Engineer: The site is a helical surface where greasy and aromatic side chains lie among amides and a few positive charges. How does an antibody cover the former while satisfying the latter? The target is a DUF305 domain-containing protein from Caballeronia, possibly just one domain of it.

Its sequence is: MIQGKTNLPYTGDADYDFVAQMTPLYQGAVDVAKVELQYGKDPELRKLAQSMVYSQQAQLNFMRTWLQTHQPAPTSKQ

The starting antibody Fv, numbered sequentially along each chain, is: VH: EVKLVESGPELKKPGETVKISCKASGFFSDDDIFNWVKQAPGKGLKWMGWIWVEFGVTTYADDFKGRFAFSLETSASTAYLQINNLKNEDTATYFCARAAFKQQYFDYWGQGTTLTVSS VL: DIVMTQAPATLSVTPGDRVSLSCRASQSVLILLYWYQQKSHESPRLLLKYASIPVSGIPSRFSGSGSGSDFTLTINSVEPEDVGMYYCQNNETMINTFGGGTKLEIK

Computed backbone of the complex, before any changes:
Amino acid sequence: MIQGKTNLPYTGDADYDFVAQMTPLYQGAVDVAKVELQYGKDPELRKLAQSMVYSQQAQLNFMRTWLQTHQPAPTSKQ
Amino acid sequence: EVKLVESGPELKKPGETVKISCKASGFFSDDDIFNWVKQAPGKGLKWMGWIWVEFGVTTYADDFKGRFAFSLETSASTAYLQINNLKNEDTATYFCARAAFKQQYFDYWGQGTTLTVSS
Amino acid sequence: DIVMTQAPATLSVTPGDRVSLSCRASQSVLILLYWYQQKSHESPRLLLKYASIPVSGIPSRFSGSGSGSDFTLTINSVEPEDVGMYYCQNNETMINTFGGGTKLEIK
Repeated sequence: MIQGKTNLPYTGDADYDFVAQMTPLYQGAVDVAKVELQYGKDPELRKLAQSMVYSQQAQLNFMRTWLQTHQPAPTSKQ
Repeated sequence: EVKLVESGPELKKPGETVKISCKASGFFSDDDIFNWVKQAPGKGLKWMGWIWVEFGVTTYADDFKGRFAFSLETSASTAYLQINNLKNEDTATYFCARAAFKQQYFDYWGQGTTLTVSS
Repeated sequence: DIVMTQAPATLSVTPGDRVSLSCRASQSVLILLYWYQQKSHESPRLLLKYASIPVSGIPSRFSGSGSGSDFTLTINSVEPEDVGMYYCQNNETMINTFGGGTKLEIK
């Protein structure tokens, strides 16, 4: 992942780290699918983009809502 | 203020065509997705599908593939539902509902259009 | 497709009662569950988004809970104006699905 790549702090909380890292990946996928819907000409690729873009945005909404209400659990190793 | 105003009641016969309009007042933006919802007399809500303003793409629920068509007139801030080859079972109230793509819940509803199909 | 099952079909109550309306999904929908109220001869209106978050202007007596496949709408103290139909809806997939509804009525 090029555009969303950051030095994300790993917290040791797998749930939090999963959601925090997946959120920018899903946003990128939504953005790419919208470009296909805007400029794409292949009918099968446009069907794919349409079918996935709505569901990926729904899962983004879940992940962002989850992040607003959760903090990483303290790790026992530090 | 965002408001959805649907066209008035329709009386039709089987085999005819109807076109129901849903006009948005206030903002009408690329993020808007217009949903259509059927409610037969005494029955619950049944989602029919949607049309997305930004791309004009549509999705239809399985029961509404074929005789049903969604369209937009963006210059008039209006979404349309067309029903061809009307059947008695099409008698219902038809609601339009707006969902912003980024939010994906129905936060604005039209007042409903009553369609009666009888021979 | 995800099937949404609401219970009970009809709920007859006295004003002031605390009532709970159930919505069950055939598979997990995370928190992507929405509650709507429809009064007689009116269009539906959104009450709660993401299972539990009230929209602006909704009376505080309405609350929501649950995640995954079991959800509850609670009306803490029913008022006569609350009479109507209550629907749950999910959109975890591109397909939007409503439950069959619960009718709330006053004895």

Analyst: Every structure and binding effect we discuss is a computational prediction, with nothing measured. At the start, the heavy chain covers the target's Lys34, Leu37, Gln50 and Gln57, the light chain reaches Phe62 and Thr65, and both meet at Tyr54.

Engineer: What does light-chain N91D do?

Analyst: It makes the antibody far less likely to bind, by the model. Asn91, in CDR-L3, only grazes the target's Tyr54 and Ala58, and with Asp no reliable complex emerges. The shapes are similar, so I suspect the cost of putting a charge in a sheltered spot. The starting design remains the current lead.

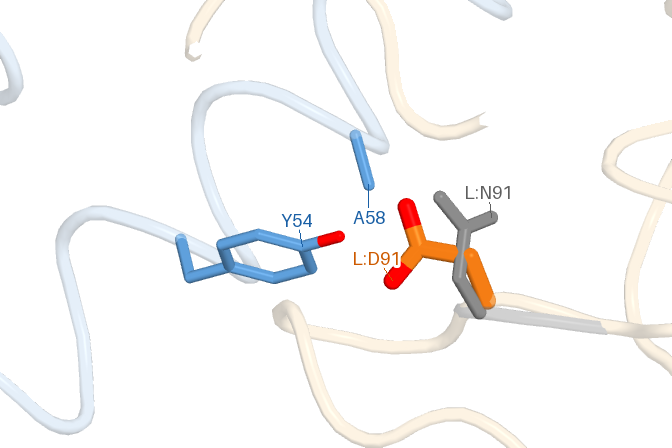
Light-chain N91D is laid onto the earlier pose near target Tyr54 and Ala58, with the old side chain gray, the new one orange and target residues blue. Each close-up shows one of several predicted models, with close polar atoms joined by dashes; the description keeps to bonds found in a majority of the models.

Engineer: And heavy-chain V57L + light-chain Y50W?

Analyst: The model finds that candidate about as likely to bind as the current lead. Leu57 in CDR-H2 rests on the target's Gln50 as Val did, and Trp50 in CDR-L2 takes over Tyr's contact with Asn61. Heavy-chain Glu54 gains a salt bridge to target Lys34, while heavy-chain Trp50 loses target Tyr54. The added bulk brings no net benefit, and neither swap is kept.

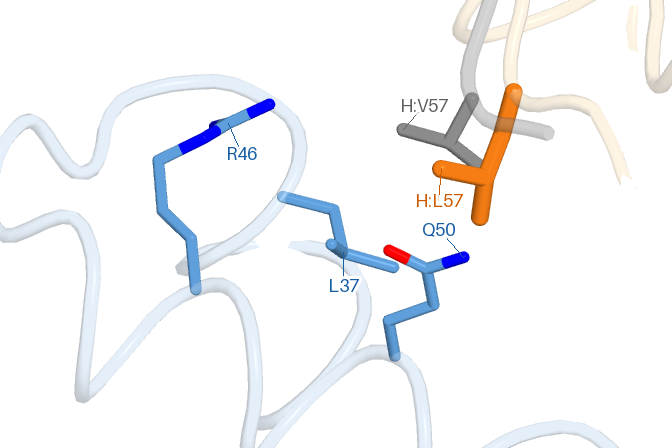
Heavy-chain V57L is shown with target Leu37, Arg46 and Gln50.

Engineer: How about heavy-chain F55L + light-chain I31L?

Analyst: Binding becomes less likely, by the model. Phe55 in CDR-H2 spans the target's Lys34, Leu37 and Gln38, whereas Leu misses Lys34, and heavy-chain Phe101 loses that lysine too. In CDR-L1, Leu31 keeps target Phe62 but gives up Ile's contact with Thr65. The Glu54 salt bridge appears again, apparently without making up for the lost packing. Either swap could be responsible, and both are dropped.

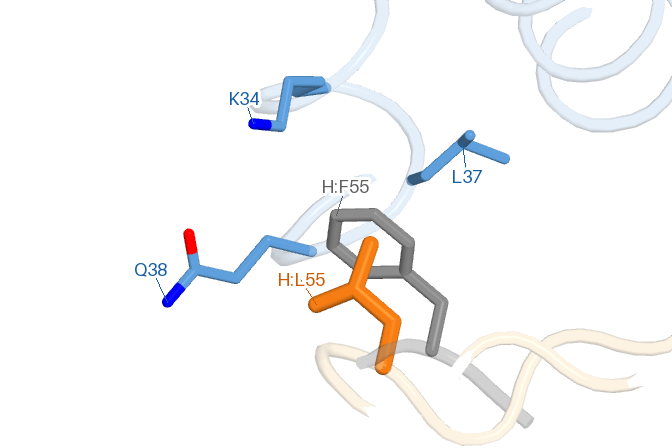
Heavy-chain F55L is shown with target Lys34, Leu37 and Gln38.

Engineer: What about heavy-chain F55Y + T58S?

Analyst: By the model, this pair is less likely to bind, and it is set aside. Tyr55 touches the same target residues as Phe, Ser58 preserves Thr's backbone hydrogen bond to target Gln50, and heavy-chain Trp52 even adds a contact with target Leu37. The contacts don't explain the decline.

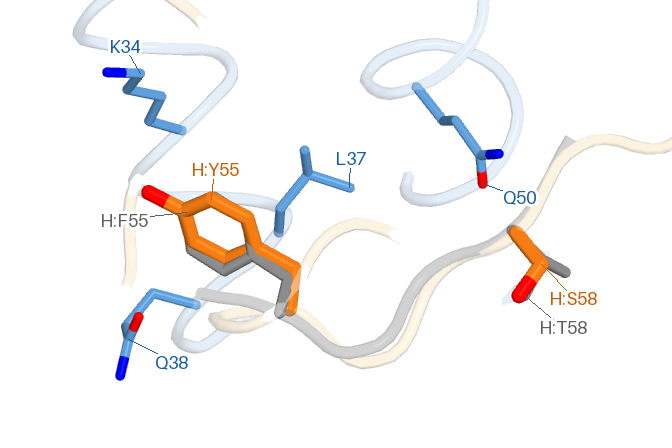
Heavy-chain F55Y + T58S is shown with target Lys34, Leu37, Gln38 and Gln50.

Engineer: Does light-chain T93K change anything?

Analyst: The predicted chance of binding hardly moves. Thr93 in CDR-L3 brushes the target's Tyr54 and Ser55, and Lys brushes only Ser55. A position this peripheral can probably leave a charge out in water. The current lead keeps Thr.

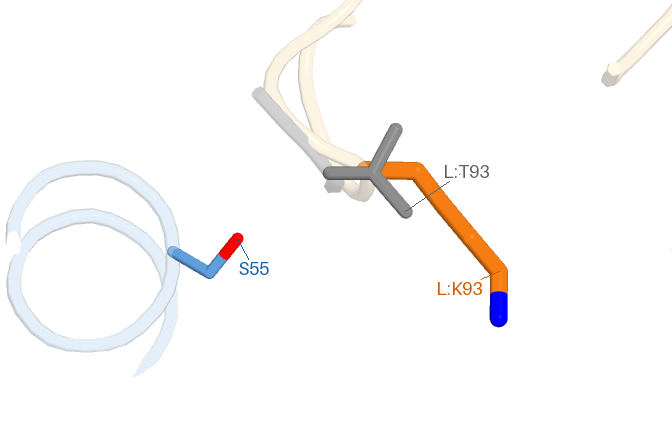
Light-chain T93K is shown beside target Ser55.

Engineer: What comes of heavy-chain F55L + V57T?

Analyst: The model makes it less likely to bind, so neither swap stays. Leu55 again misses the target's Lys34, and the more polar Thr57 scarcely reaches Gln50, where Val sits snugly. Light-chain Met94 also loses target Ser51. Heavy-chain Glu54 pairs with Lys34, but the thinner packing seems to matter more.

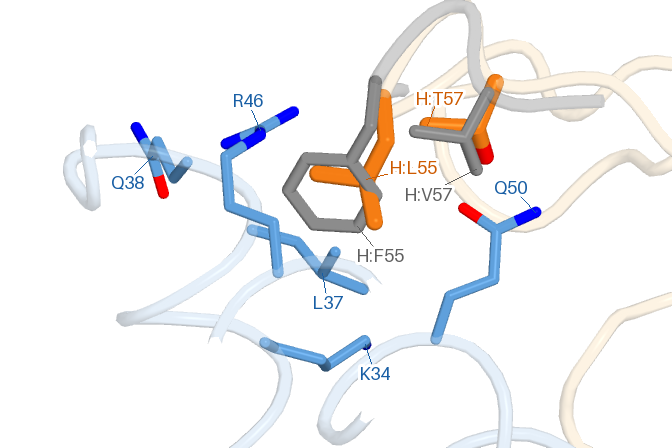
Heavy-chain F55L + V57T is shown with target Lys34, Leu37, Gln38, Arg46 and Gln50.

Engineer: And heavy-chain K102R + light-chain L32K?

Analyst: That candidate is much less likely to bind, by the model, and is discarded. In the current lead, Lys102 in CDR-H3 makes a backbone hydrogen bond to the target's Asn61, and Leu32 in CDR-L1 lies against Ala58 and Phe62. The variant has no dependable pose. Pressing a lysine's charge into that hydrophobic patch is a plausible cause, though the arginine may contribute.

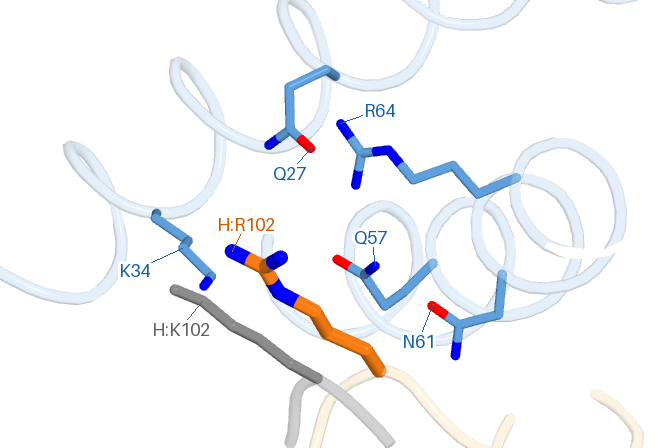
Heavy-chain K102R is shown with target Gln27, Lys34, Gln57, Asn61 and Arg64.

Engineer: What happens with light-chain E92V?

Analyst: The antibody is more likely to bind, by the model, and this becomes the current lead. Glu92 in CDR-L3 skims the target's Ser55, Ala58 and Gln59, and Val skims just Ser55 and Ala58. Next door, light-chain Asn91 now packs against target Tyr54 and hydrogen-bonds to it. Removing a charge with no evident partner may let the loop settle closer.

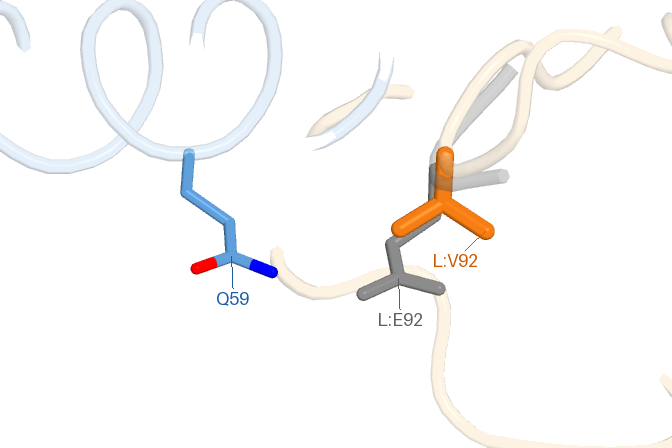
Light-chain E92V is shown near target Gln59.

Engineer: With Val92 in place, what does heavy-chain F55L do alone?

Analyst: It leaves the design less likely to bind in the model. Leu holds the target's Leu37 and Gln38, but both it and heavy-chain Phe101 lose Lys34. This time the cost belongs to the one swap. I infer that the flat ring covers the lysine's hydrocarbon stem in a way Leu cannot. Phe55 stays.

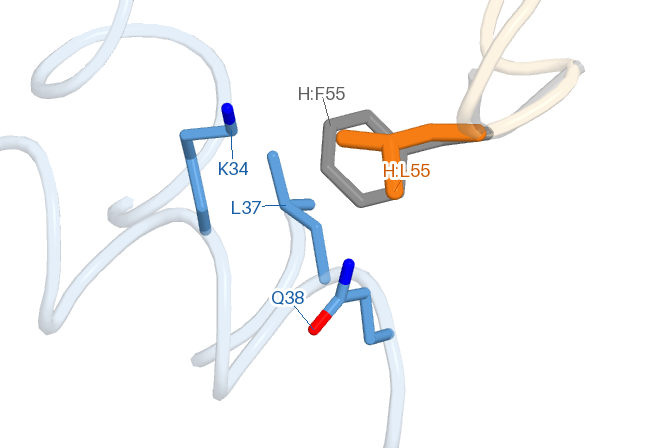
Heavy-chain F55L is shown against target Lys34, Leu37 and Gln38.

Engineer: How does heavy-chain V57L + Q104F fare?

Analyst: Binding is far less likely, by the model, and the pair is dropped. In the current lead, Val57 touches the target's Gln50, while Gln104 in CDR-H3 nestles among Tyr54, Gln57 and Ala58 and hydrogen-bonds to the backbone of Tyr54 and Ala58. No trustworthy complex is predicted for the variant. Leu57 is tolerated in the earlier pairing, so suspicion falls on Phe104.

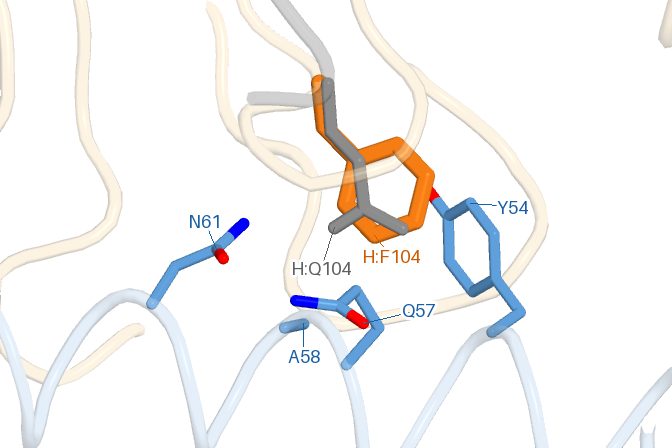
Heavy-chain Q104F is shown with target Tyr54, Gln57, Ala58 and Asn61.

Engineer: And heavy-chain Q104F by itself?

Analyst: It too is far less likely to bind, by the model, again without a credible pose. This swap alone is enough for the loss. Phe cannot make the amide's hydrogen bonds, and its ring probably crowds the helix. Gln104 is retained.

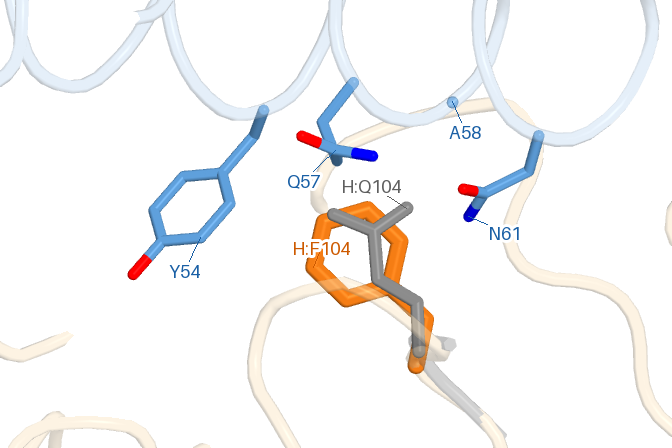
Heavy-chain Q104F is shown beside target Tyr54, Gln57, Ala58 and Asn61.

Engineer: What about its neighbor, heavy-chain Q103Y?

Analyst: The model sees essentially the same likelihood of binding. Gln103 and Tyr103 both make only glancing contact with the target's Asn61, so the ring seems to find nothing useful to cover. The current lead is unchanged.

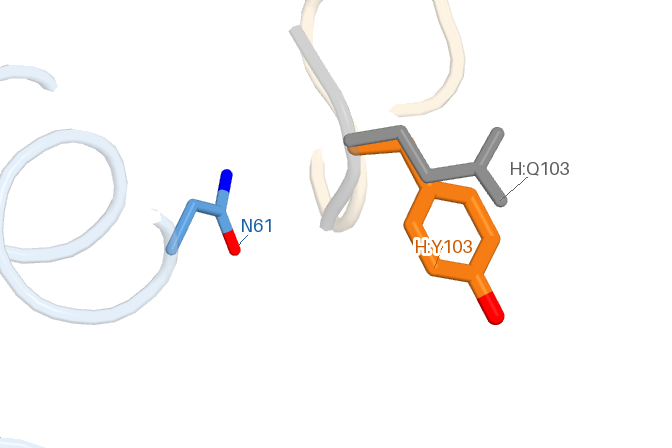
Heavy-chain Q103Y is shown near target Asn61.

Engineer: What is the effect of light-chain Y50T + I53T?

Analyst: This candidate is less likely to bind, by the model, and is not kept. In CDR-L2, Tyr50 leans on the target's Asn61 and Ile53 just reaches Thr65, whereas neither threonine holds a lasting contact. Light-chain Asn91 also loses its hydrogen bond and packing with target Tyr54. Shrinking this edge may loosen the neighboring loop, though I can't divide the blame between the swaps.

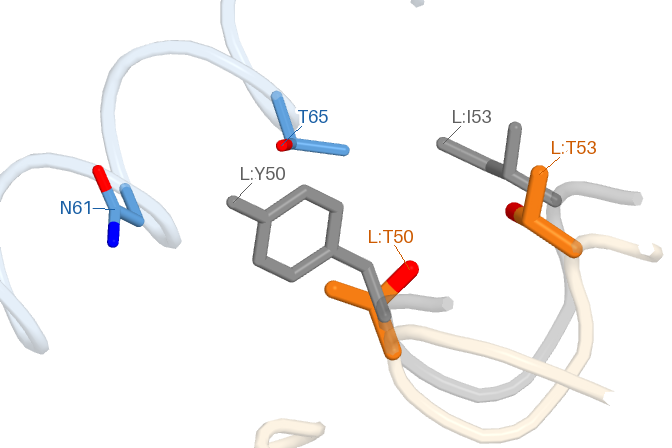
Light-chain Y50T + I53T is shown with target Asn61 and Thr65.

Engineer: And light-chain M94E?

Analyst: The model judges it more likely to bind, so it joins Val92 in the current lead. Met94 in CDR-L3 lies against the target's Gln50, Ser51 and Tyr54, and Glu keeps the packing with Ser51 and Tyr54. That alone doesn't explain the gain. A carboxylate may simply suit these polar neighbors, which can donate hydrogen bonds.

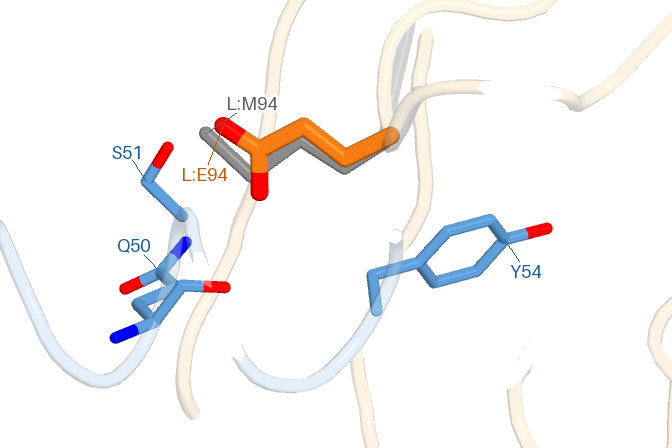
Light-chain M94E is shown with target Gln50, Ser51 and Tyr54.

Engineer: What does heavy-chain Q103E do?

Analyst: By the model, binding is about as likely as before. Glu, like Gln, only brushes the target's Asn61. Tolerance of both a ring and a charge suggests that this side chain is largely exposed. The swap is not carried forward.

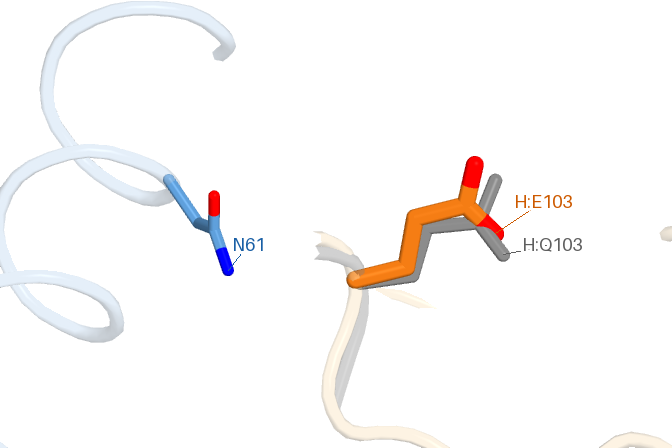
Heavy-chain Q103E is shown near target Asn61.

Engineer: How about heavy-chain Q103T + light-chain N91S?

Analyst: Together they make the design more likely to bind, by the model, and both enter the current lead. Thr103 still just grazes the target's Asn61. Ser91 gives up Asn's packing and hydrogen bond with target Tyr54, touching it and Ala58 only lightly, while light-chain Asn96 now hydrogen-bonds to Tyr54. A small, neutral residue at 91 may make room for that arrangement, but neither swap is tested alone, so the credit stays with the pair.

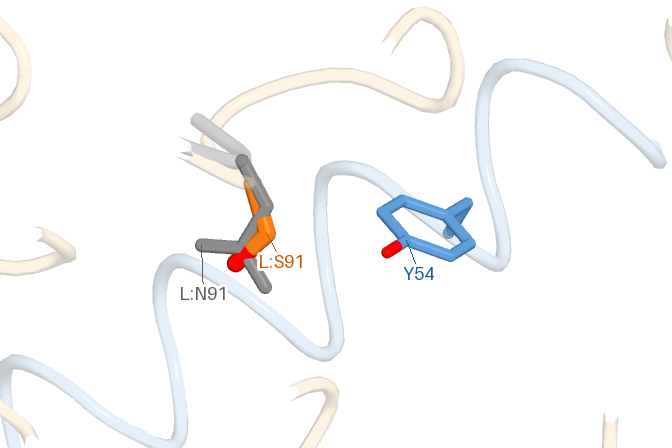
Light-chain N91S is shown beside target Tyr54.

Engineer: Which design comes out best overall?

Analyst: The one combining heavy-chain Q103T with light-chain N91S + E92V + M94E. By the model it is far more likely to bind than the start, and its interface is predicted with confidence. In that complex, light-chain Glu94 hydrogen-bonds to target Gln50, and heavy-chain Glu54 forms a salt bridge with target Lys34.

Its sequence is: VH: EVKLVESGPELKKPGETVKISCKASGFFSDDDIFNWVKQAPGKGLKWMGWIWVEFGVTTYADDFKGRFAFSLETSASTAYLQINNLKNEDTATYFCARAAFKTQYFDYWGQGTTLTVSS VL: DIVMTQAPATLSVTPGDRVSLSCRASQSVLILLYWYQQKSHESPRLLLKYASIPVSGIPSRFSGSGSGSDFTLTINSVEPEDVGMYYCQNSVTEINTFGGGTKLEIK

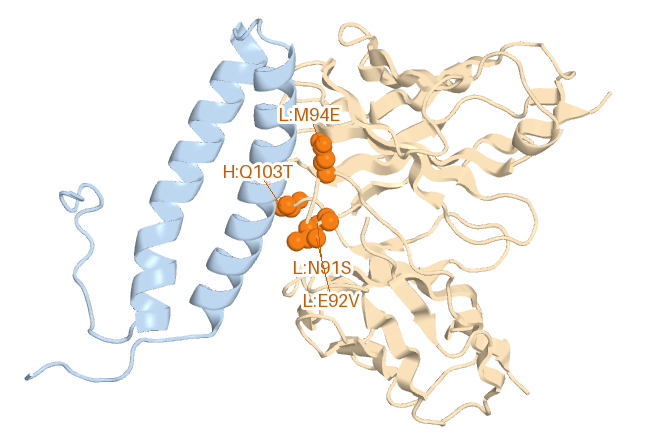
The whole final complex is shown with the target pale blue, the binder pale orange and the side chains that differ from the start as orange spheres.

Engineer: So what does this target want from a binder?

Analyst: The predictions favor aromatic cover around its Lys34, from heavy-chain Trp52, Phe55 and Phe101, and an amide at heavy-chain 104 that reaches the helix backbone. They keep heavy-chain Trp50 against target Gln50 and Tyr54, hydrophobic light-chain Leu30, Ile31 and Leu32 over target Phe62, and a ring at light-chain 50 against target Asn61. In CDR-L3 they favor a neutral polar residue at 91, Val over Glu at 92, and Glu at 94, with Asn96 bonding to target Tyr54. Heavy-chain 103 and light-chain 93 look permissive.

They argue against Leu at heavy-chain 55, Phe at heavy-chain 104 and Asp at light-chain 91. Less certainly, since the evidence comes from paired swaps, they also argue against a charge at light-chain 32 and against trimming the side chains of CDR-L2.